Student: How does this starting minibinder sit on its target, the putative N-acetyltransferase YjaB from Actinomycetes?

Target: MTSSPRHDADLAGRPETPRVRRATAADGEAVTAVFLASRAAALPYLPRLHSDEQTRAWIEAVVLPGSTVWVAELGDPAEVVGFAALDGTVLDHLYLRPDVRRRGIGTALLETVREASPGRLSLHVFQRNTGARAFYERHGFLAGEFDDGSRNEENEPDVTYHWTAG

Starting design: SGEELRRAFLRVYRKRGLPDAALEEFERLLDELTSAEFFSVPYFLAYGAIHALVMSLRDRGLITEAEAREVNGILKRKFGMRYRQ

Here is the predicted structure of the unmutated complex.
């Protein structure tokens, strides 16, 4: 009598090992869902400026075609649980579904981004997003410019982080 | 404004002798982009279509990689969004 993870039906939906792959246009719905869920959980104090329809249009028409985007998948059948978007040296997005945080998935996405980068990255985080700030600091990013938020759409203080390959 | 982007596209159009249809499509899309409300569905569709037009010209060998990056770089700088995590 042998037991295999694939034969334990009650575990079919559980995350086991993340798989990171390039996103395609077919990932638009899943990437949008991760974006909305992640921000709602991490940034509940932000004003709601845009509809879900507007956000999906932006992701599908602008983010996916205009950036290098990776998704992290878990389970069988595979489910998109996170994504990262890199534009040149700027890591515009790195988001995870809230229920899969702190399982190394963010690290897997970030390492994929670093390998694809020219050895330098920058990114912007809201100052009150302490979870994201702690994550990036643990991964060797250094806080640079602090901003009062007057130049972002949400009018929420932010900070720029930088990383350079050593 | 759309004038910097228009000037950049026209420079490449003239330099490379691009088909008239490419200029016509660019001008139509730029008009759609500049007429749309910021962050609206029509705005993103026009933005994405201009980006795709430039990438198609590059993929067809009609413009260089550097020229495509320049034009799409201006598109992003003038009409894109900078996002915070």
């Amino acid at each position: 009598m042998t037991s295999s993870p694939r034969h334990d039906a009650d575990l079919a939906g559980r995350p086991e090992t993340p798989r990171v792959r390039r996103a395609t246009a077919a990932d638009g719905e899943a990437v949008t869902a991760v974006f909305l869920a992640s921000r709602a959980a991490a940034l509940p104090y932000l004003p709601r400026l845009h509809s879900d329809e507007q956000t999906r249009a932006w992701i599908e028409a602008v983010v996916l075609p205009g950036s290098t985007v990776w998704v992290a998948e878990l389970g069988d059948p595979a489910e998109v649980v996170g994504f990262a978007a890199l534009d040149g040296t700027v890591l515009d997005h790195l988001y995870l579904r809230p229920d899969v945080r702190r399982r190394g998935i963010g690290t897997a996405l970030l390492e994929t981004v670093r390998e694809a980068s020219p050895g330098r990255l920058s990114l912007h985080v809201f100052q009150r997003n302490t979870g994201a700030r702690a994550f990036y600091e643990r991964h060797g990013f250094l806080a640079g410019e602090f901003d009062d938020g007057s130049r972002n759409e949400e009018n929420e203080p932010d900070v720029t982080y930088h990383w350079t390959a050593g | 404004s759309g004038e910097e982007l228009r000037r950049a596209f026209l420079r490449v159009y003239r330099k490379r002798g691009l088909p008239d249809a490419a200029l016509e499509e660019f001008e139509r899309l730029l008009d759609e982009l500049t007429s749309a409300e910021f962050f609206s569905v029509p705005y993103f569709l026009a933005y994405g279509a201009i980006h795709a037009l430039v990438m198609s010209l590059r993929d067809r060998g009609l413009i260089t990689e550097a020229e495509a990056r320049e034009v799409n770089g201006i598109l992003k700088r003038k009409f894109g969004m900078r996002y915070r995590q």

Tutor: All structures and outcomes here are computed, not measured, so real binding may differ. The binder's third helix and the preceding loop lie along the target from H50 to G66. Binder K76 pairs with target D87 and D92, and the binder's tail reaches the strand carrying target H124 and F126.

Student: What does the replacement F39V do in the binder?

Tutor: It brings a predicted gain, making this design the incumbent, the best so far. Valine keeps phenylalanine's contacts with target H50 and Q54. Elsewhere, binder V41 loses its packing, while R82 gains backbone hydrogen bonds to target E153, which may explain the benefit.

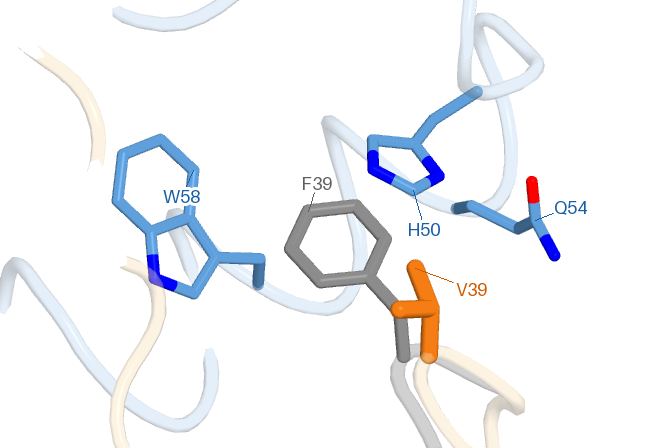
F39V near target H50, Q54 and W58, with the old side chain gray, the new orange and target residues blue. These views use one predicted model apiece and draw its polar contacts as dashes; the discussion ignores those that don't recur across predictions.

Student: What about adding R69L, M81I and Y83D?

Tutor: That design scores below the incumbent. Isoleucine keeps methionine's partners and position 69 stays peripheral, but aspartate gives up tyrosine's packing against target F35, R39, W58 and E153. A charge probably suits this largely aromatic patch poorly, though its effect isn't isolated.

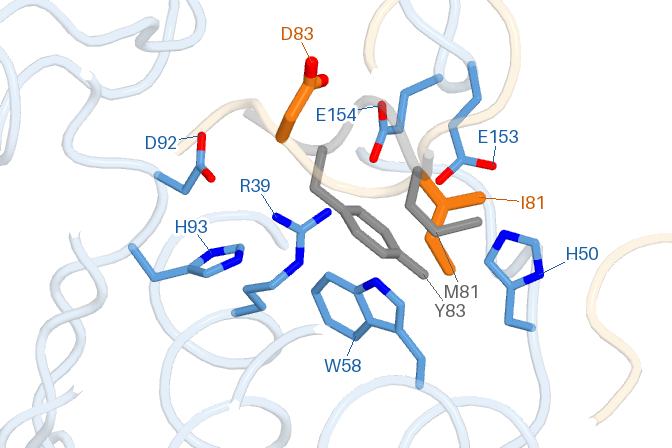
Y83D and M81I near target R39, H50, W58 and E153.

Student: And L45V, R69Q and R82V?

Tutor: Together they are predicted to diminish binding. Binder Q69 gains a hydrogen bond to target T89, but V82 takes over target F35 and R39 from binder Y83. That rearrangement of the tail may outweigh the new bond.

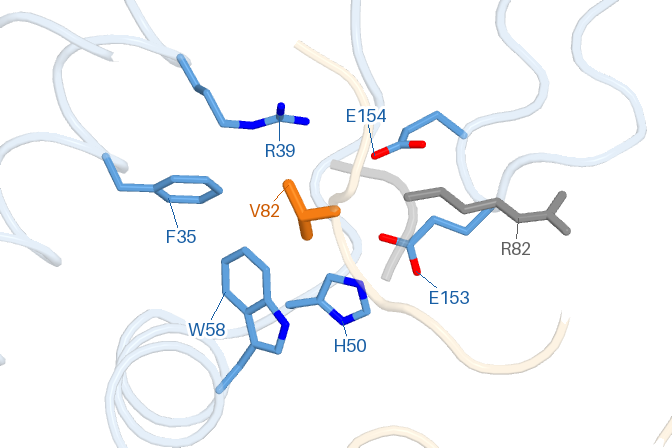
R82V near target F35, R39 and E153, with the old binder laid onto the new pose.

Student: How does M81P fare alone?

Tutor: It gives a large predicted loss. Methionine touches target H50, W58 and E153, whereas proline keeps only W58, and neighbouring binder R82 loses its hydrogen bonds to E153. Proline's rigid backbone seems to fit badly with the surrounding residues of this design.

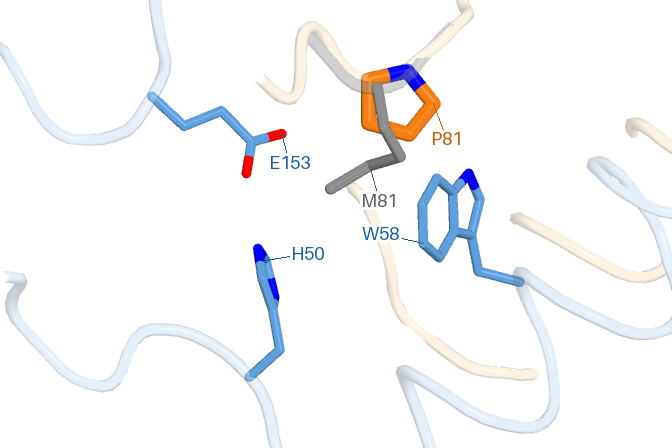
M81P near target H50, W58 and E153.

Student: What happens with R84V?

Tutor: It is expected to reduce affinity sharply. Valine still meets target H124 and F126, but loses arginine's salt bridge to D158 and hydrogen bond to the R151 backbone, and the pose shifts. Both reach and positive charge appear to matter.

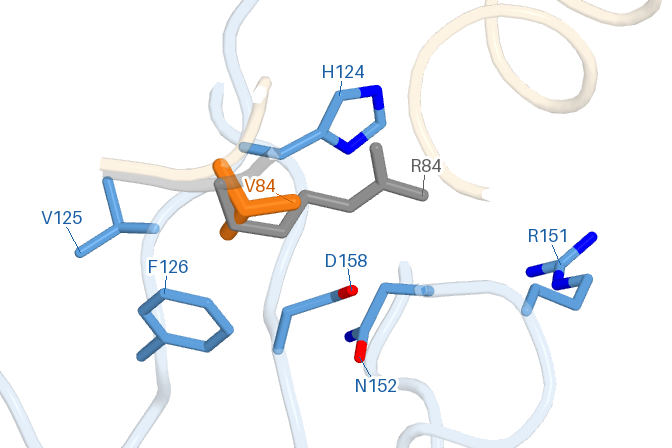
R84V near target H124, F126, R151 and D158.

Student: Suppose we combine V39K, F44V and M81L?

Tutor: The design scores far below the incumbent. Lysine gains a salt bridge to target E153, but binder R82 loses its hold there. V44 no longer reaches target V62, and L81 loses methionine's packing. Any of these could contribute.

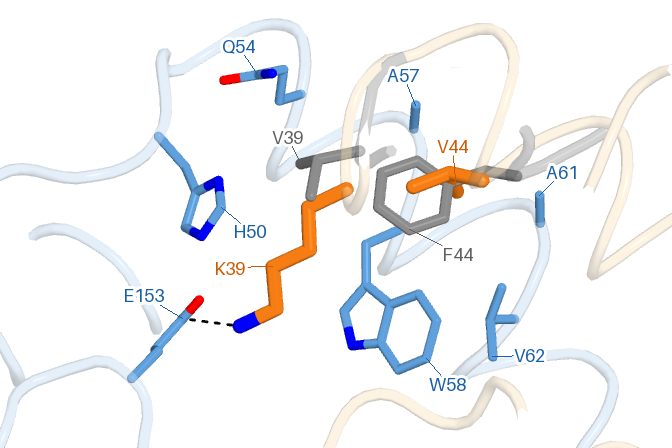
F44V and V39K near target H50, W58, V62 and E153.

Student: What of L45P, K76Y and R84H?

Tutor: They are predicted to be severely damaging. No reliable placement emerges, so new contacts can't be read. Plausibly, proline disrupts the third helix while the other replacements forfeit salt bridges to target D87, D92 and D158.

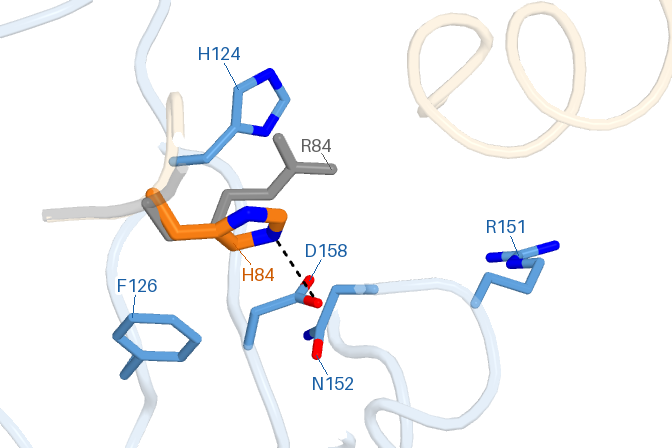
R84H near target H124, F126 and D158.

Student: Does G80A change anything?

Tutor: Yes, it is predicted to diminish binding greatly. Glycine only grazes target E153, and alanine has no lasting contact, yet binder R82 loosens from E153 and H51 leaves target G66. The loop may need a backbone shape that glycine adopts more easily.

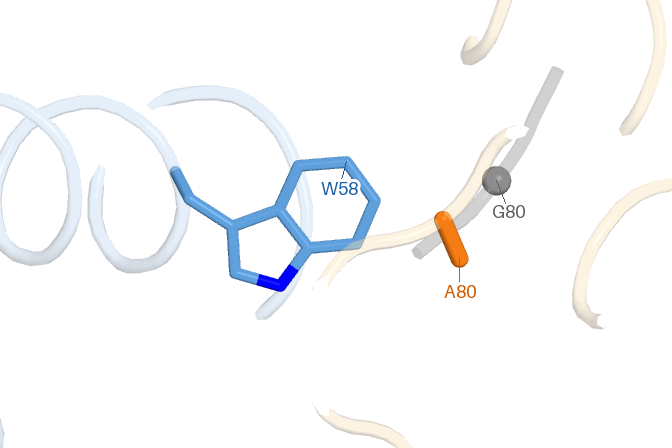
G80A with target W58.

Student: How about V39F, M81P and Y83I?

Tutor: This combination is predicted to boost binding and becomes the incumbent. The restored F39, P81 and I83 all rest against target W58. Compared with tyrosine, I83 keeps target F35, drops R39 and E153, and adds H93. Proline was damaging alone, so its effect depends on context, perhaps on how its partners gather around W58.

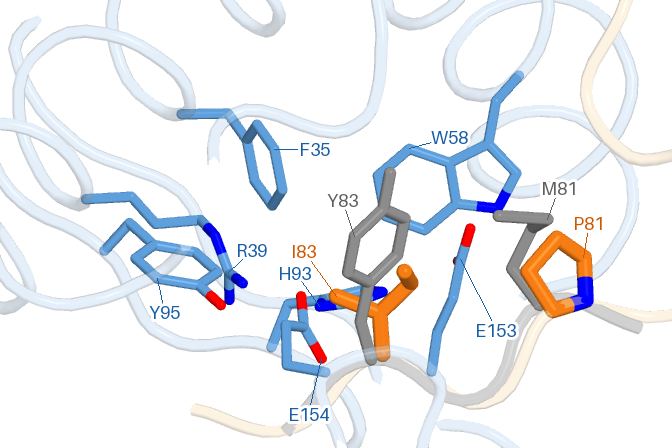
Y83I and M81P near target F35, W58 and H93.

Student: From there, what does R82K do?

Tutor: It is predicted to be tolerated, with no clear change, so the incumbent stays. Arginine now only brushes target R151, N152 and E153, and lysine has no consistent partner, suggesting there is little to lose.

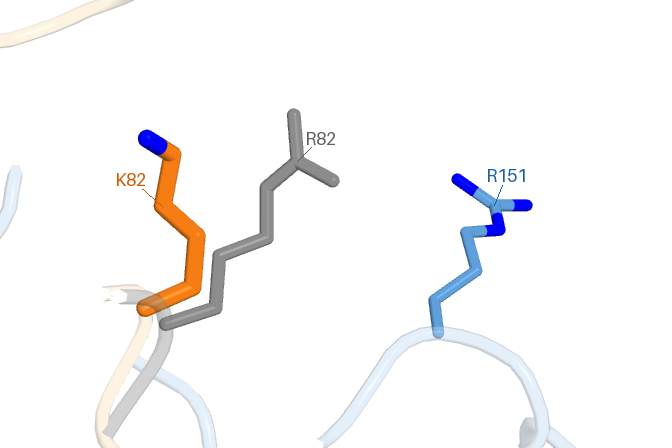
R82K with target R151.

Student: And F44R?

Tutor: A large predicted loss follows. Phenylalanine lies against target A57, W58 and V62, whereas with arginine the binder has no dependable pose. Burying a charge on that hydrophobic surface is probably costly.

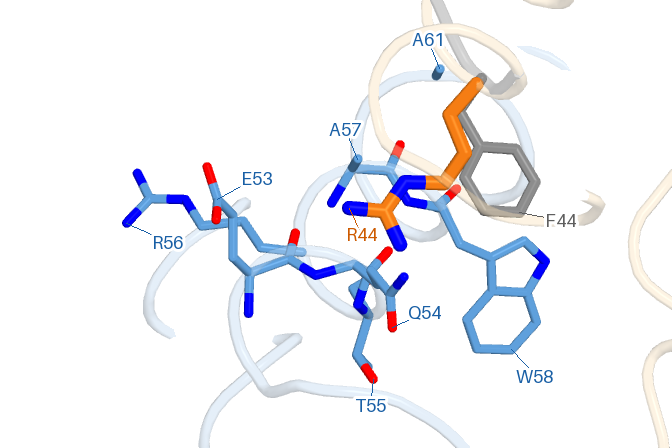
F44R laid onto the earlier design's pose, near target Q54, A57 and W58.

Student: What comes of V41L, F44I and R84F?

Tutor: They are expected to reduce affinity substantially. L41 loses valine's contacts with target E53, Q54 and A57, and I44 misses target V62. F84 preserves arginine's packing but not its salt bridge to target D158, which fits a role for charge without proving it.

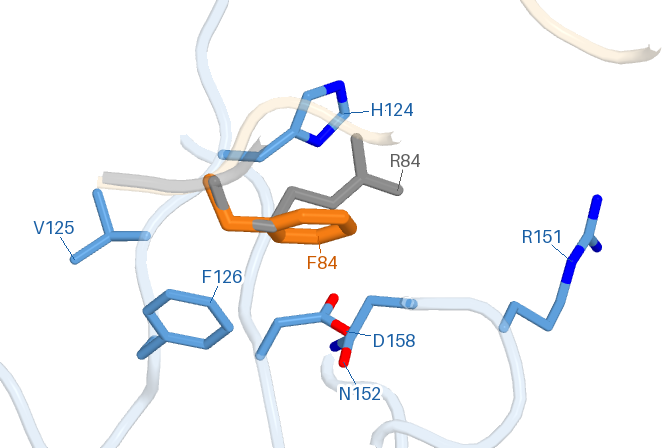
R84F near target H124, F126 and D158.

Student: How do Y47E, K76Y and R84M compare?

Tutor: They score far below the incumbent, and the binder's placement is uncertain. They remove the ring that meets target V62 and the charges that pair with target D87, D92 and D158, so several anchors probably fail together.

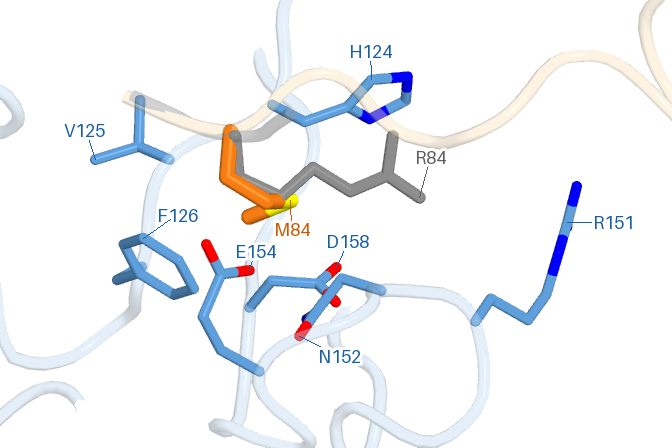
R84M near target H124, F126 and D158.

Student: What about F39S, V41H and G48L?

Tutor: That set is predicted to be very damaging. S39 and H41 lose the packing their predecessors make along target H50 to W58, while L48 merely skims target V62. Losing that nonpolar cover is a likely cause, though the added bulk at 48 could contribute.

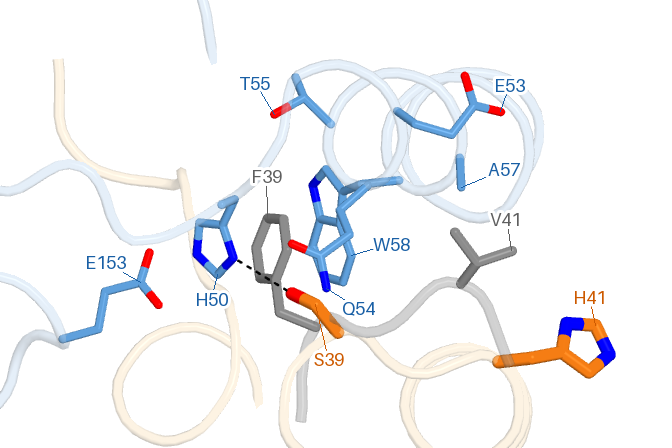
F39S and V41H near target H50, Q54, A57 and W58.

Student: And F44V by itself?

Tutor: It scores about level with the incumbent, which stays. Valine loses target V62 but keeps A57 and W58, so an aromatic ring seems unnecessary here. This hints that V39K or M81L drives the earlier combined loss, although the background differs.

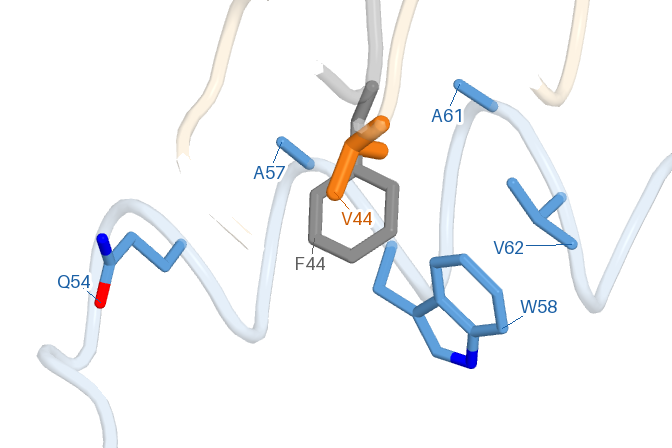
F44V near target A57, W58 and V62.

Student: What do F44L, R77E and K78E give?

Tutor: They are expected to enhance affinity, and the design becomes the incumbent. Leucine keeps target A57 and W58 and trades V62 for Q54, while binder F39 gains a backbone hydrogen bond to Q54. Positions 77 and 78 have no stable target contact before or after, so contacts can't explain any share they have in the gain.

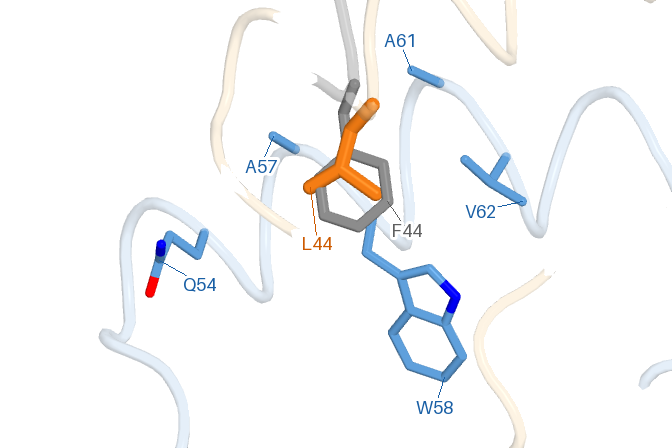
F44L near target Q54, A57, W58 and V62.

Student: Which design is best overall?

Tutor: That one, which scores far above the start. It carries F44L, R77E, K78E, M81P and Y83I, with phenylalanine back at 39.

Final design: SGEELRRAFLRVYRKRGLPDAALEEFERLLDELTSAEFFSVPYLLAYGAIHALVMSLRDRGLITEAEAREVNGILKEEFGPRIRQ

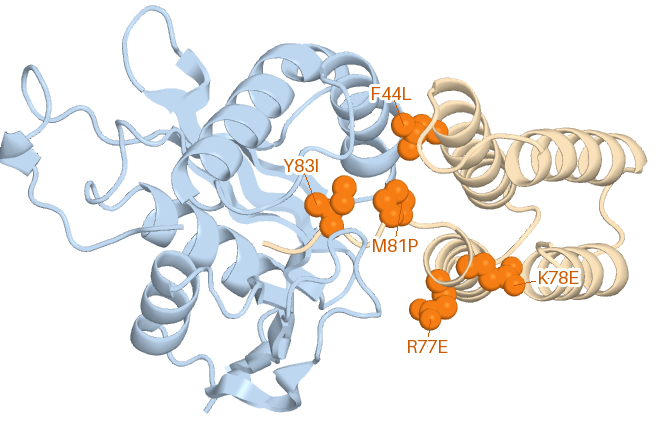
The final complex, with the target pale blue, the binder pale orange and side chains that differ from the start as orange spheres.

Student: So what does this target want from a binder?

Tutor: The predictions favor nonpolar side chains around target A57 and W58, supplied by binder F39, V41 and position 44, where leucine, phenylalanine or valine can serve. P81 and I83 join that cluster, and are favored in combination with F39.

They also favor positive charges facing the target's aspartates, most clearly binder R84 at D158, and probably K76 at D87 and D92. Binder Q85 hydrogen-bonds to target H124, F126 and Y136, though no replacement tests it.

The predictions argue for keeping glycine at 80, and against a charge at 44, removing arginine at 84 or adding proline at 81 alone. Less certainly, they disfavor aspartate at 83 and polar side chains at 39 and 41.